# Fitting a minibinder to the sheet and loops of a DUF4926 protein

This site asks a binder to handle several kinds of chemistry at once: a strand edge with backbone hydrogen-bonding groups, a patch of aromatic and aliphatic side chains, and polar and charged residues around them. The target is a bacterial DUF4926 domain-containing protein, and the binder has 82 residues. All structures and binding effects here are predicted by computation, not measured in a laboratory.

Target sequence: MTATALRQAIDSGKPFRLRSGDGAVIDVPTRDHAFVNPTGRLVVVFTDDDGARVLDVALVTAIDYDKAPEDLSGNGGR

Starting binder: GPEDDTMTVIIGDTTIRLSKEDSPEAILDKVIDKIFPGMSEEELEELKEMAYAKLEEYQKKFPDPKRARRAVIIVAAIVALP

In silico complex, binder last:
């Protein structure tokens, strides 16, 4: 996945899921749950336990919009 | 017990268990030490100092504890880049 495509998905504010090449599937419910680093090599996704998964953007294989957005918070994060 | 108040940071294939009671500096130290086990002491210290400075900026701007913890994890992940 390119960093540009991932940033566009995050900036859309729509909920989506990341798929990675190692089989991980990670929910991104709002734009505030994912942060792409300045070089675009890493994405940090916050999880329900207040922890995080840090993924190599190059290993992200898909962005899936799975559900109708019910709690979009498109105003977060600068 | 108090260990039930834990959270997990996963970076690649590395899993780091943290306490929600860990200080911001302790979280940065644990993540940086786990990610860069072969880095020299001088390089680690430089990375930690950069991470501490960045964290201090976020804590002044965002005093909410939940946002502050997220900022710690973001800073740790960013400095973990090759």
């Amino acid at each position: 996945m390119t960093a540009t495509a991932l940033r566009q998905a995050i900036d859309s504010g729509k909920p989506f899921r990341l798929r990675s090449g190692d089989g991980a599937v990670i929910d991104v419910p709002t734009r505030d749950h994912a942060f792409v680093n300045p070089t675009g090599r890493l994405v940090v996704v916050f999880t329900d336990d207040d922890g995080a998964r840090v993924l190599d953007v190059a290993l992200v294989t898909a962005i899936d919009y799975d559900k109708a957005p019910e709690d979009l918070s498109g105003n977060g994060g600068r | 017990g108090p260990e039930d108040d834990t959270m997990t940071v996963i970076i690649g294939d590395t899993t780091i268990r943290l306490s929600k009671e860990d200080s911001p500096e302790a979280i940065l130290d644990k993540v940086i030490d786990k990610i860069f086990p072969g880095m020299s002491e001088e390089e680690l210290e430089e990375l930690k100092e950069m991470a501490y400075a960045k964290l201090e900026e976020y804590q002044k701007k965002f005093p909410d504890p939940k946002r502050a913890r997220r900022a710690v994890i973001i800073v740790a992940a960013i400095v973990a880049l090759p």

Initially, the binder's first strand pairs with the backbone of target A52 and V54. Its third helix covers target F35 and F46, while binder K20, K66 and R69 form salt bridges to target D50.

Each candidate is built from and compared with the parent sequence, meaning the best design so far. Residues belong to the binder unless marked as the target's.

## The third helix and its neighbours

Candidate 1 combines R69E, A77S and I78V in the third helix. R69 pairs with target D50, A77 rests on target V54, and I78 grazes target N37 and P38. The set is predicted to weaken binding. No reliable bound arrangement emerges, so the cause is uncertain, though glutamate at 69 could repel target D50.

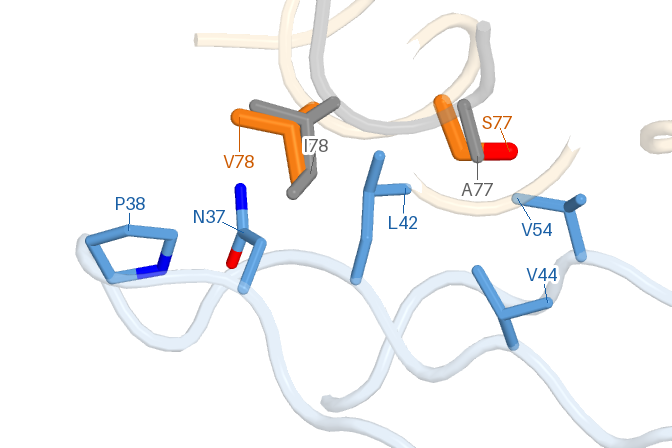
A77S and I78V near target N37, P38 and V54, with old side chains in gray, new ones in orange and target residues in blue. Each close-up shows one of several predicted models, with close polar atoms joined by dashes; the description keeps to bonds found in a majority of the models.

Candidate 2 carries R69I, R70K and L81F. Besides the R69 salt bridge, this involves R70, which hydrogen-bonds to target H33 and lies against target F46, and loop residue L81, which touches target L42. Binding is predicted to weaken, and the binder cannot be placed with confidence. Losing the salt bridge may contribute.

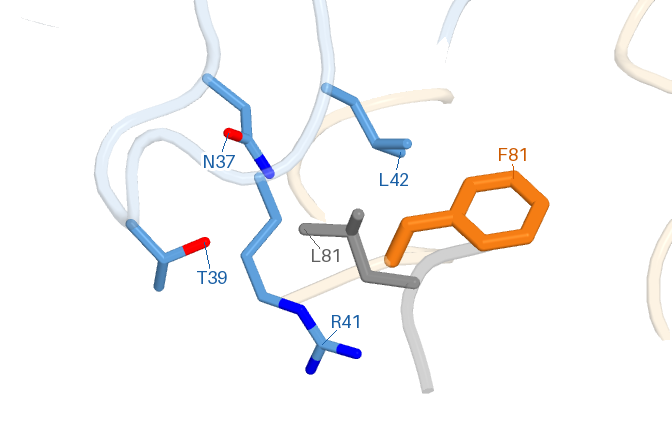
L81F beside target N37, T39, R41 and L42.

In candidate 3, I11N changes a first-strand residue that contacts target V54, and R70Y changes the arginine at target H33 and F46. Together they are predicted to weaken binding greatly. There is no dependable complex to inspect, but asparagine is plausibly a poor partner for a nonpolar valine.

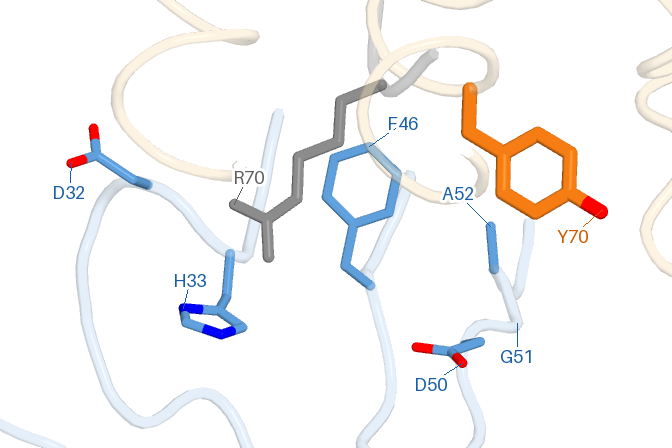
R70Y among target D32, H33, F46 and D50.

Candidate 4 pairs T14I, at a second-strand position with no steady target contact, with L81I, next to target L42. This is predicted to strengthen binding, and both mutations enter the parent sequence. I81 still touches target L42, I14 stays out of contact, and K66 loses its salt bridge. The contacts do not explain the gain, although isoleucine at 14 might stabilize the binder's own sheet.

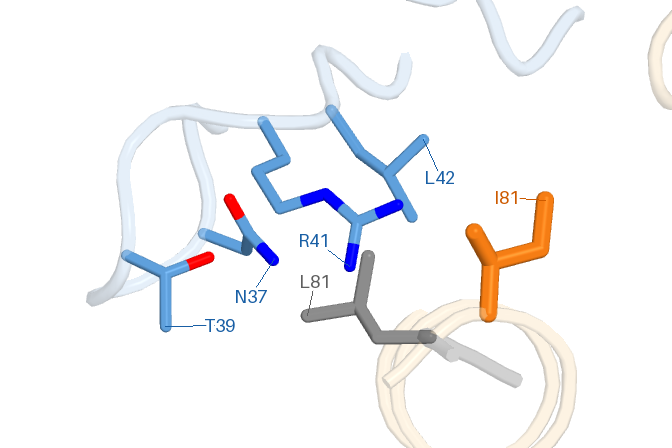
L81I with target N37, T39, R41 and L42.

## The paired strand and the aromatic patch

Candidate 5 makes T8R, I10T and R70Q. T8 hydrogen-bonds through its backbone to target D49 and A52, while I10 pairs with target A52 and V54 and leans on target R53. In this parent sequence, R70 touches target F46 and bonds to the backbone of target D32. The trio is predicted to weaken binding sharply, leaving no trustworthy pose. Threonine at 10 may offer too little nonpolar surface to support the paired strand.

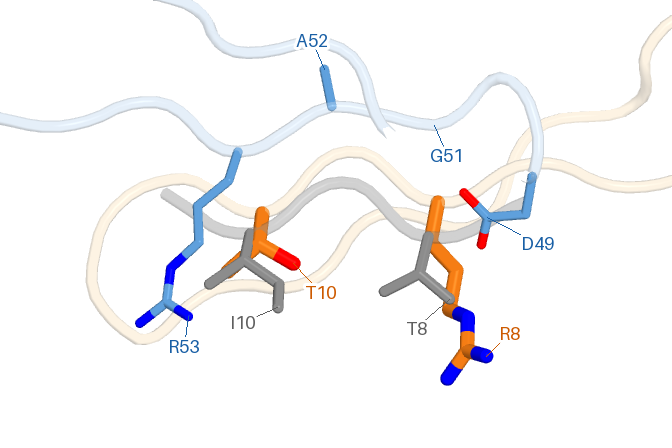
I10T and T8R opposite target D49, G51, A52 and R53.

Candidate 6 changes the same strand isoleucine with I10V, and the alanine on target V54 with A77D. A large weakening of binding is predicted, with no well-defined complex. One likely cost is pressing a carboxylate against nonpolar surface, where it loses water without gaining a partner.

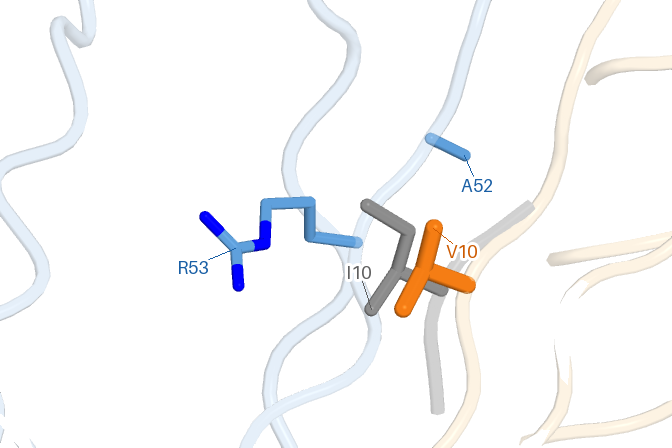
I10V next to target A52 and R53.

Candidate 7 introduces K66R, where the lysine currently has no steady target contact, and R70E, at target D32 and F46. The pair is predicted to weaken binding. R66 finds no lasting partner, E70 keeps only the contact with target F46, and K20 no longer packs against target D50. A negative charge at 70 may sit poorly near the acidic target D32 and D50.

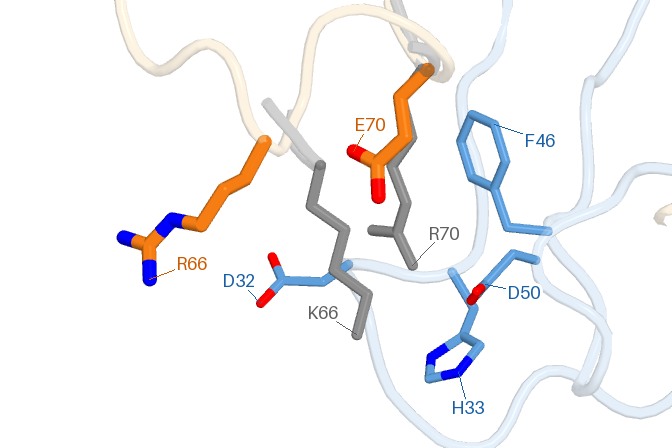
R70E and K66R near target D32, H33, F46 and D50.

Candidate 8 rewrites part of the first strand with T6R, M7K and T8N. T6 brushes target D49, M7 lies along target D49 to G51, and T8 bonds to target D49 and A52. Binding is predicted to weaken greatly, and no convincing pose is found. Positive charges look suitable near aspartates, but any attraction may be outweighed by losing methionine packing and two strand-favoring threonines.

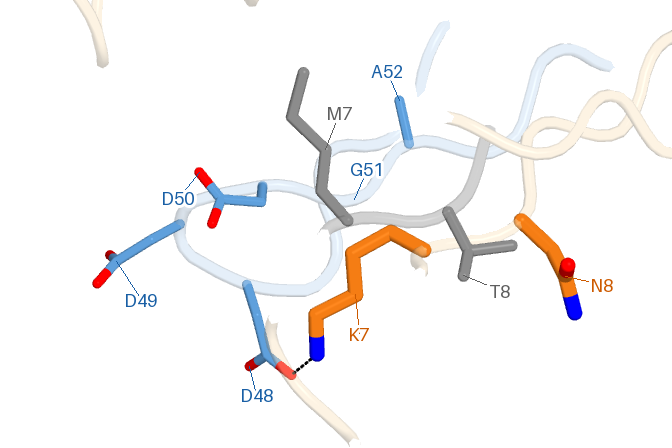
M7K and T8N along target D48 to A52.

Candidate 9 joins G12I, at a loop glycine just reaching target V54, with I74T, at a helix residue covering target F35 and F46. These are predicted to weaken binding severely, and the binder's placement is unresolved. The loop may need glycine's flexibility, or threonine may be too short to cover the rings.

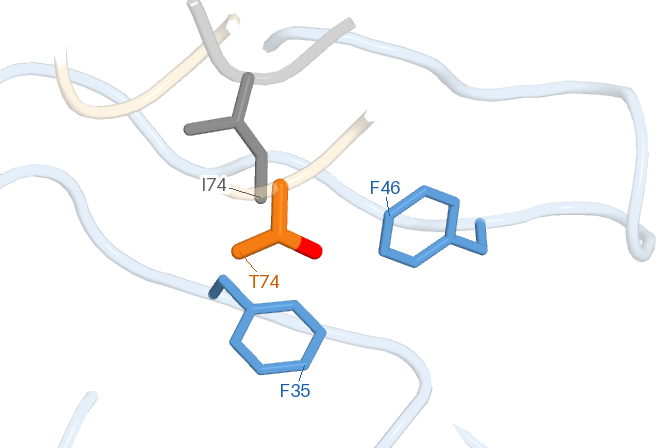
I74T facing target F35 and F46.

## The edges of the interface and the helices behind it

Candidate 10 combines R70Q, I74K and I81D. R70 contacts target D32 and F46, I74 covers target F35 and F46, and I81 touches target L42. The combination is predicted to strengthen binding and becomes the parent sequence.

D81 now hydrogen-bonds to target T39 and forms a salt bridge with target R41. Q70 still touches target F46, and K74 still covers both rings, presumably using its long hydrocarbon stem. Elsewhere, K66 regains its salt bridge, I73 shifts from target F46 to target V44, and M7 and A77 lose contact with target D49 and V54 respectively. The match between aspartate and the polar target loop is an attractive explanation, but it is not tested alone.

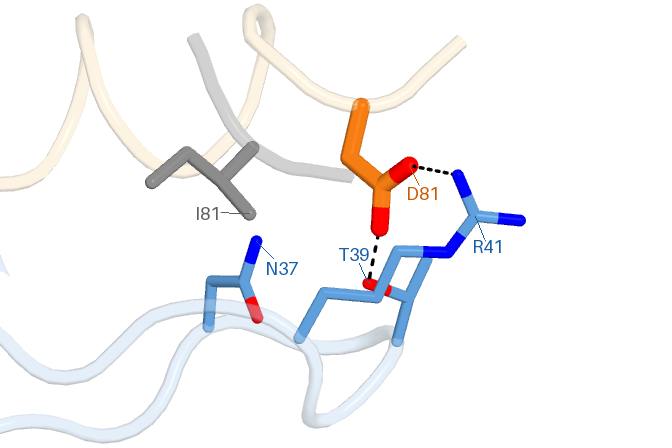
I81D by target N37, T39 and R41, with the old binder laid onto the new pose.

Candidate 11 tries T8R, at the strand position bonded to target D49 and A52, with E49K, which is off the interface in the second helix. Predicted binding is essentially unchanged, and neither mutation is kept. R8 preserves the pairing with target A52 and exchanges the hydrogen bond to target D49 for a salt bridge, perhaps an even trade. This tolerance, along with that of Q70, casts suspicion on I10T in candidate 5.

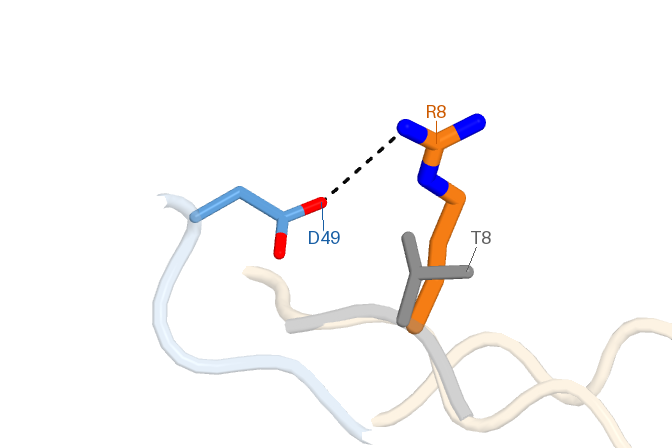
T8R beside target D49.

Candidate 12 makes I27M in the first helix and A68L in the third, where neither old residue steadily touches the target. They are predicted to strengthen binding greatly, and both are carried forward. The new side chains also lack steady target contacts. V9 now meets target A52, while K20 and K66 stop packing against target D50 but retain their salt bridges. These small shifts hardly explain the gain; better packing within the binder is one possibility.

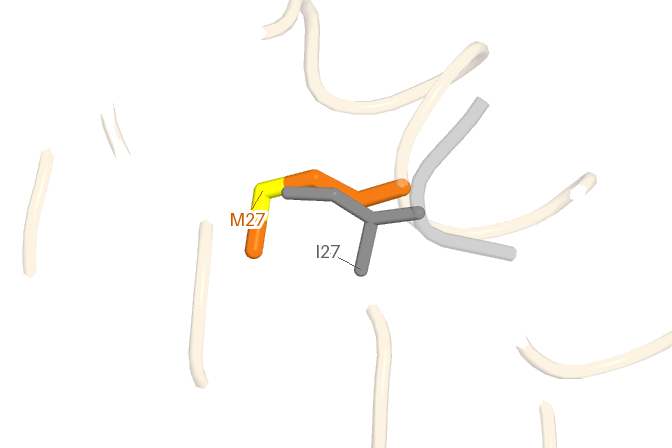
I27M, with no target residue close enough to be drawn.

## The target loop and the sheet face

Candidate 13 carries I78L and D81W. In the current parent sequence, I78 sits against target F35 and P38, and D81 hydrogen-bonds to target N37 and T39 and pairs with target R41. Binding is predicted to weaken markedly. L78 keeps both contacts, whereas W81 merely rests on target R41, so the lost polar bonds are the likelier cause.

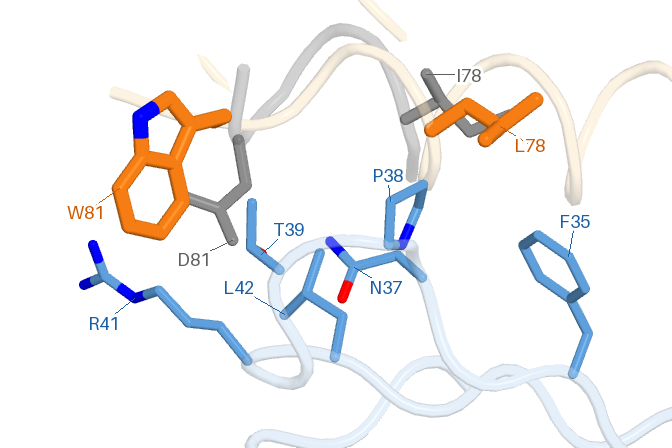
D81W and I78L around target F35, N37, P38, T39 and R41.

Candidate 14 couples G1S, at the N-terminus with no steady target contact, to I73V, which faces target V44 and A52. The two are predicted to weaken binding greatly. V73 keeps the same partners and S1 gains none, so the contacts offer no clear explanation. Valine, one carbon smaller, may fill the space less well.

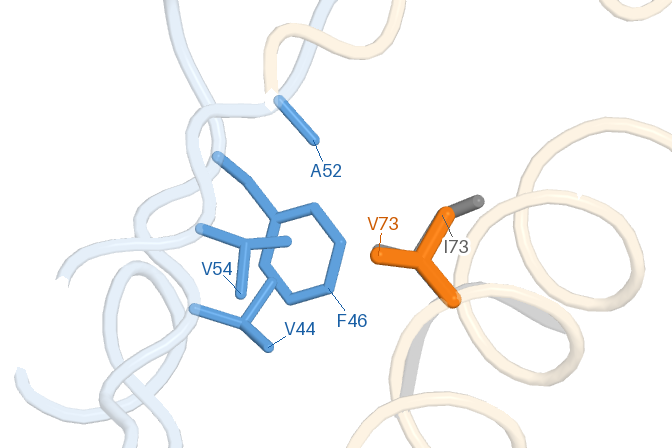
I73V over target V44, F46, A52 and V54.

Candidate 15 reverses two charges away from the interface, with K34E in the first helix and E41K in the second. Binding is predicted to stay about the same, and the parent sequence stands. Neither new residue engages the target, and the net charge is unaltered, which may explain the indifference.

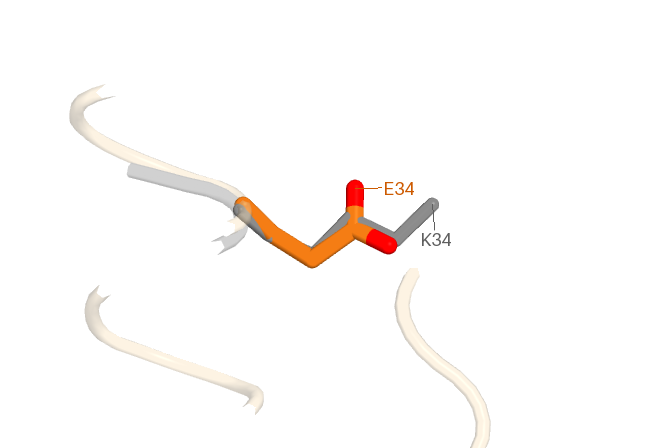
K34E, with no target residue within drawing range.

Candidate 16 brings together I10L, A77G and D81E. I10 pairs with the target strand, the backbone of A77 now bonds to target N37, and D81 holds target N37, T39 and R41. The changes are predicted to weaken binding sharply, and no reliable pose results. Glycine may loosen the helix, leucine favors strands less than isoleucine, and glutamate may overshoot its partners.

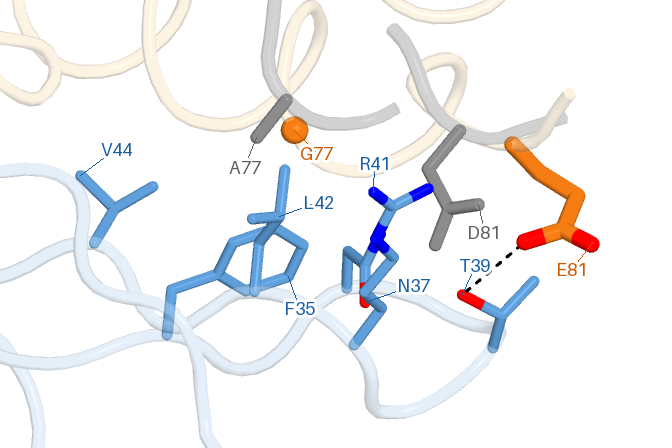
D81E and A77G near target N37, T39, R41 and L42.

In candidate 17, I11A shortens the side chain on target V54, and A77G shortens the residue bonded to target N37. Much weaker binding is predicted. Both contacts survive, but V9 and I73 no longer reach target A52, suggesting that the smaller residues loosen the surrounding interface.

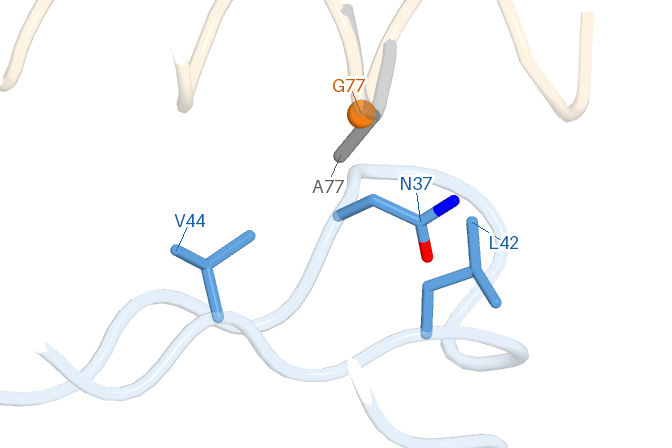
A77G beside target N37, L42 and V44.

Candidate 18 applies I10W at the paired strand, K74L over target F35 and F46, and D81S at target N37, T39 and R41. This is predicted to weaken binding greatly. W10 keeps the strand contacts and L74 adds target V44, but S81 retains only a bond to target N37 and a touch on target T39. V9 and I73 also leave target A52, and K20 loses its salt bridge. The added hydrophobic bulk apparently cannot offset these losses.

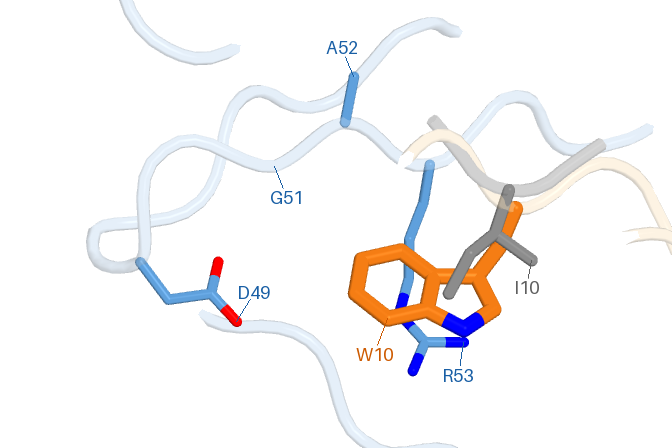
I10W opposite target D49, G51, A52 and R53.

Candidate 19 contains Y58H, I73S and D81N. Y58 in the second helix skims target F35, I73 contacts target V44 and A52, and D81 engages the target loop. Binding is predicted to weaken severely, with no credible bound arrangement. Serine sacrifices nonpolar surface and asparagine cannot form the salt bridge, so either could contribute.

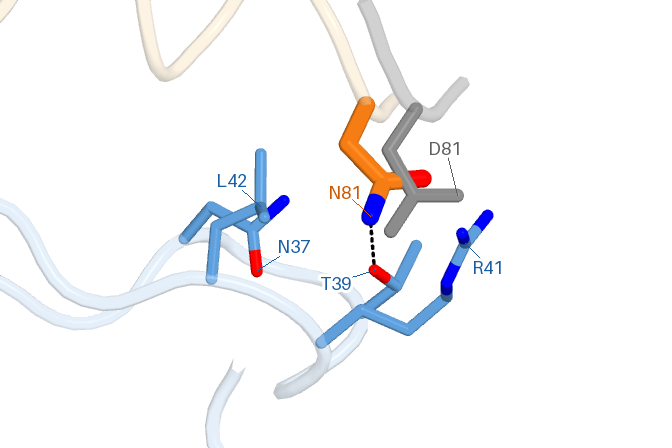
D81N with target N37, T39, R41 and L42.

## The whole interface

The best design overall is candidate 12, which is predicted to bind far more strongly than the start. It carries T14I, I27M, A68L, R70Q, I74K and L81D, and its interface is modelled with confidence.

Final binder: GPEDDTMTVIIGDITIRLSKEDSPEAMLDKVIDKIFPGMSEEELEELKEMAYAKLEEYQKKFPDPKRLRQAVIKVAAIVADP

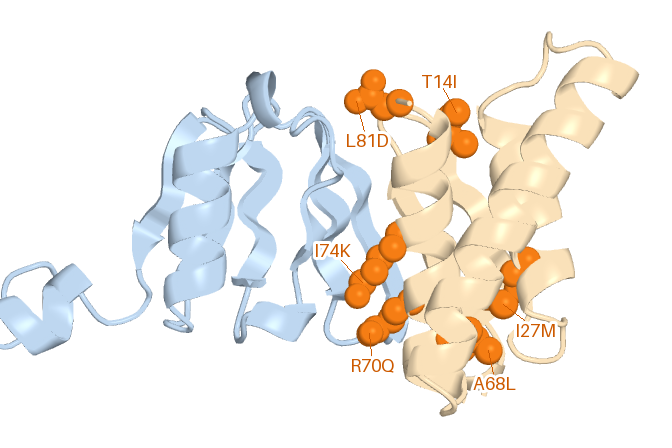
The final complex, with the target in pale blue, the binder in pale orange and side chains that differ from the start as orange spheres.

The predictions favor a binder strand whose positions 8 and 10 pair with the backbone of target A52 and V54, supported by nonpolar M7, V9, I10 and I11. Position 8 appears to accept threonine or arginine. Over the sheet face, they favor isoleucine at 73 against target V44 and A52, and side chains long enough to cover target F35 and F46, here Q70, K74 and I78. Polar tips are acceptable at 70 and 74.

At the edges, the predictions favor complementary charge: aspartate at 81 for target N37, T39 and R41, and lysines at 20 and 66 for target D50. They also favor M27 and L68 as a pair, so positions outside the contact surface deserve attention.

They disfavor designs that shrink 11 or 73, replace I10 or A77, put glutamate at 69 or 70, or exchange the aspartate at 81, even for a close relative. Every candidate changes several residues, so these preferences are inferred from combinations and remain provisional for any single position.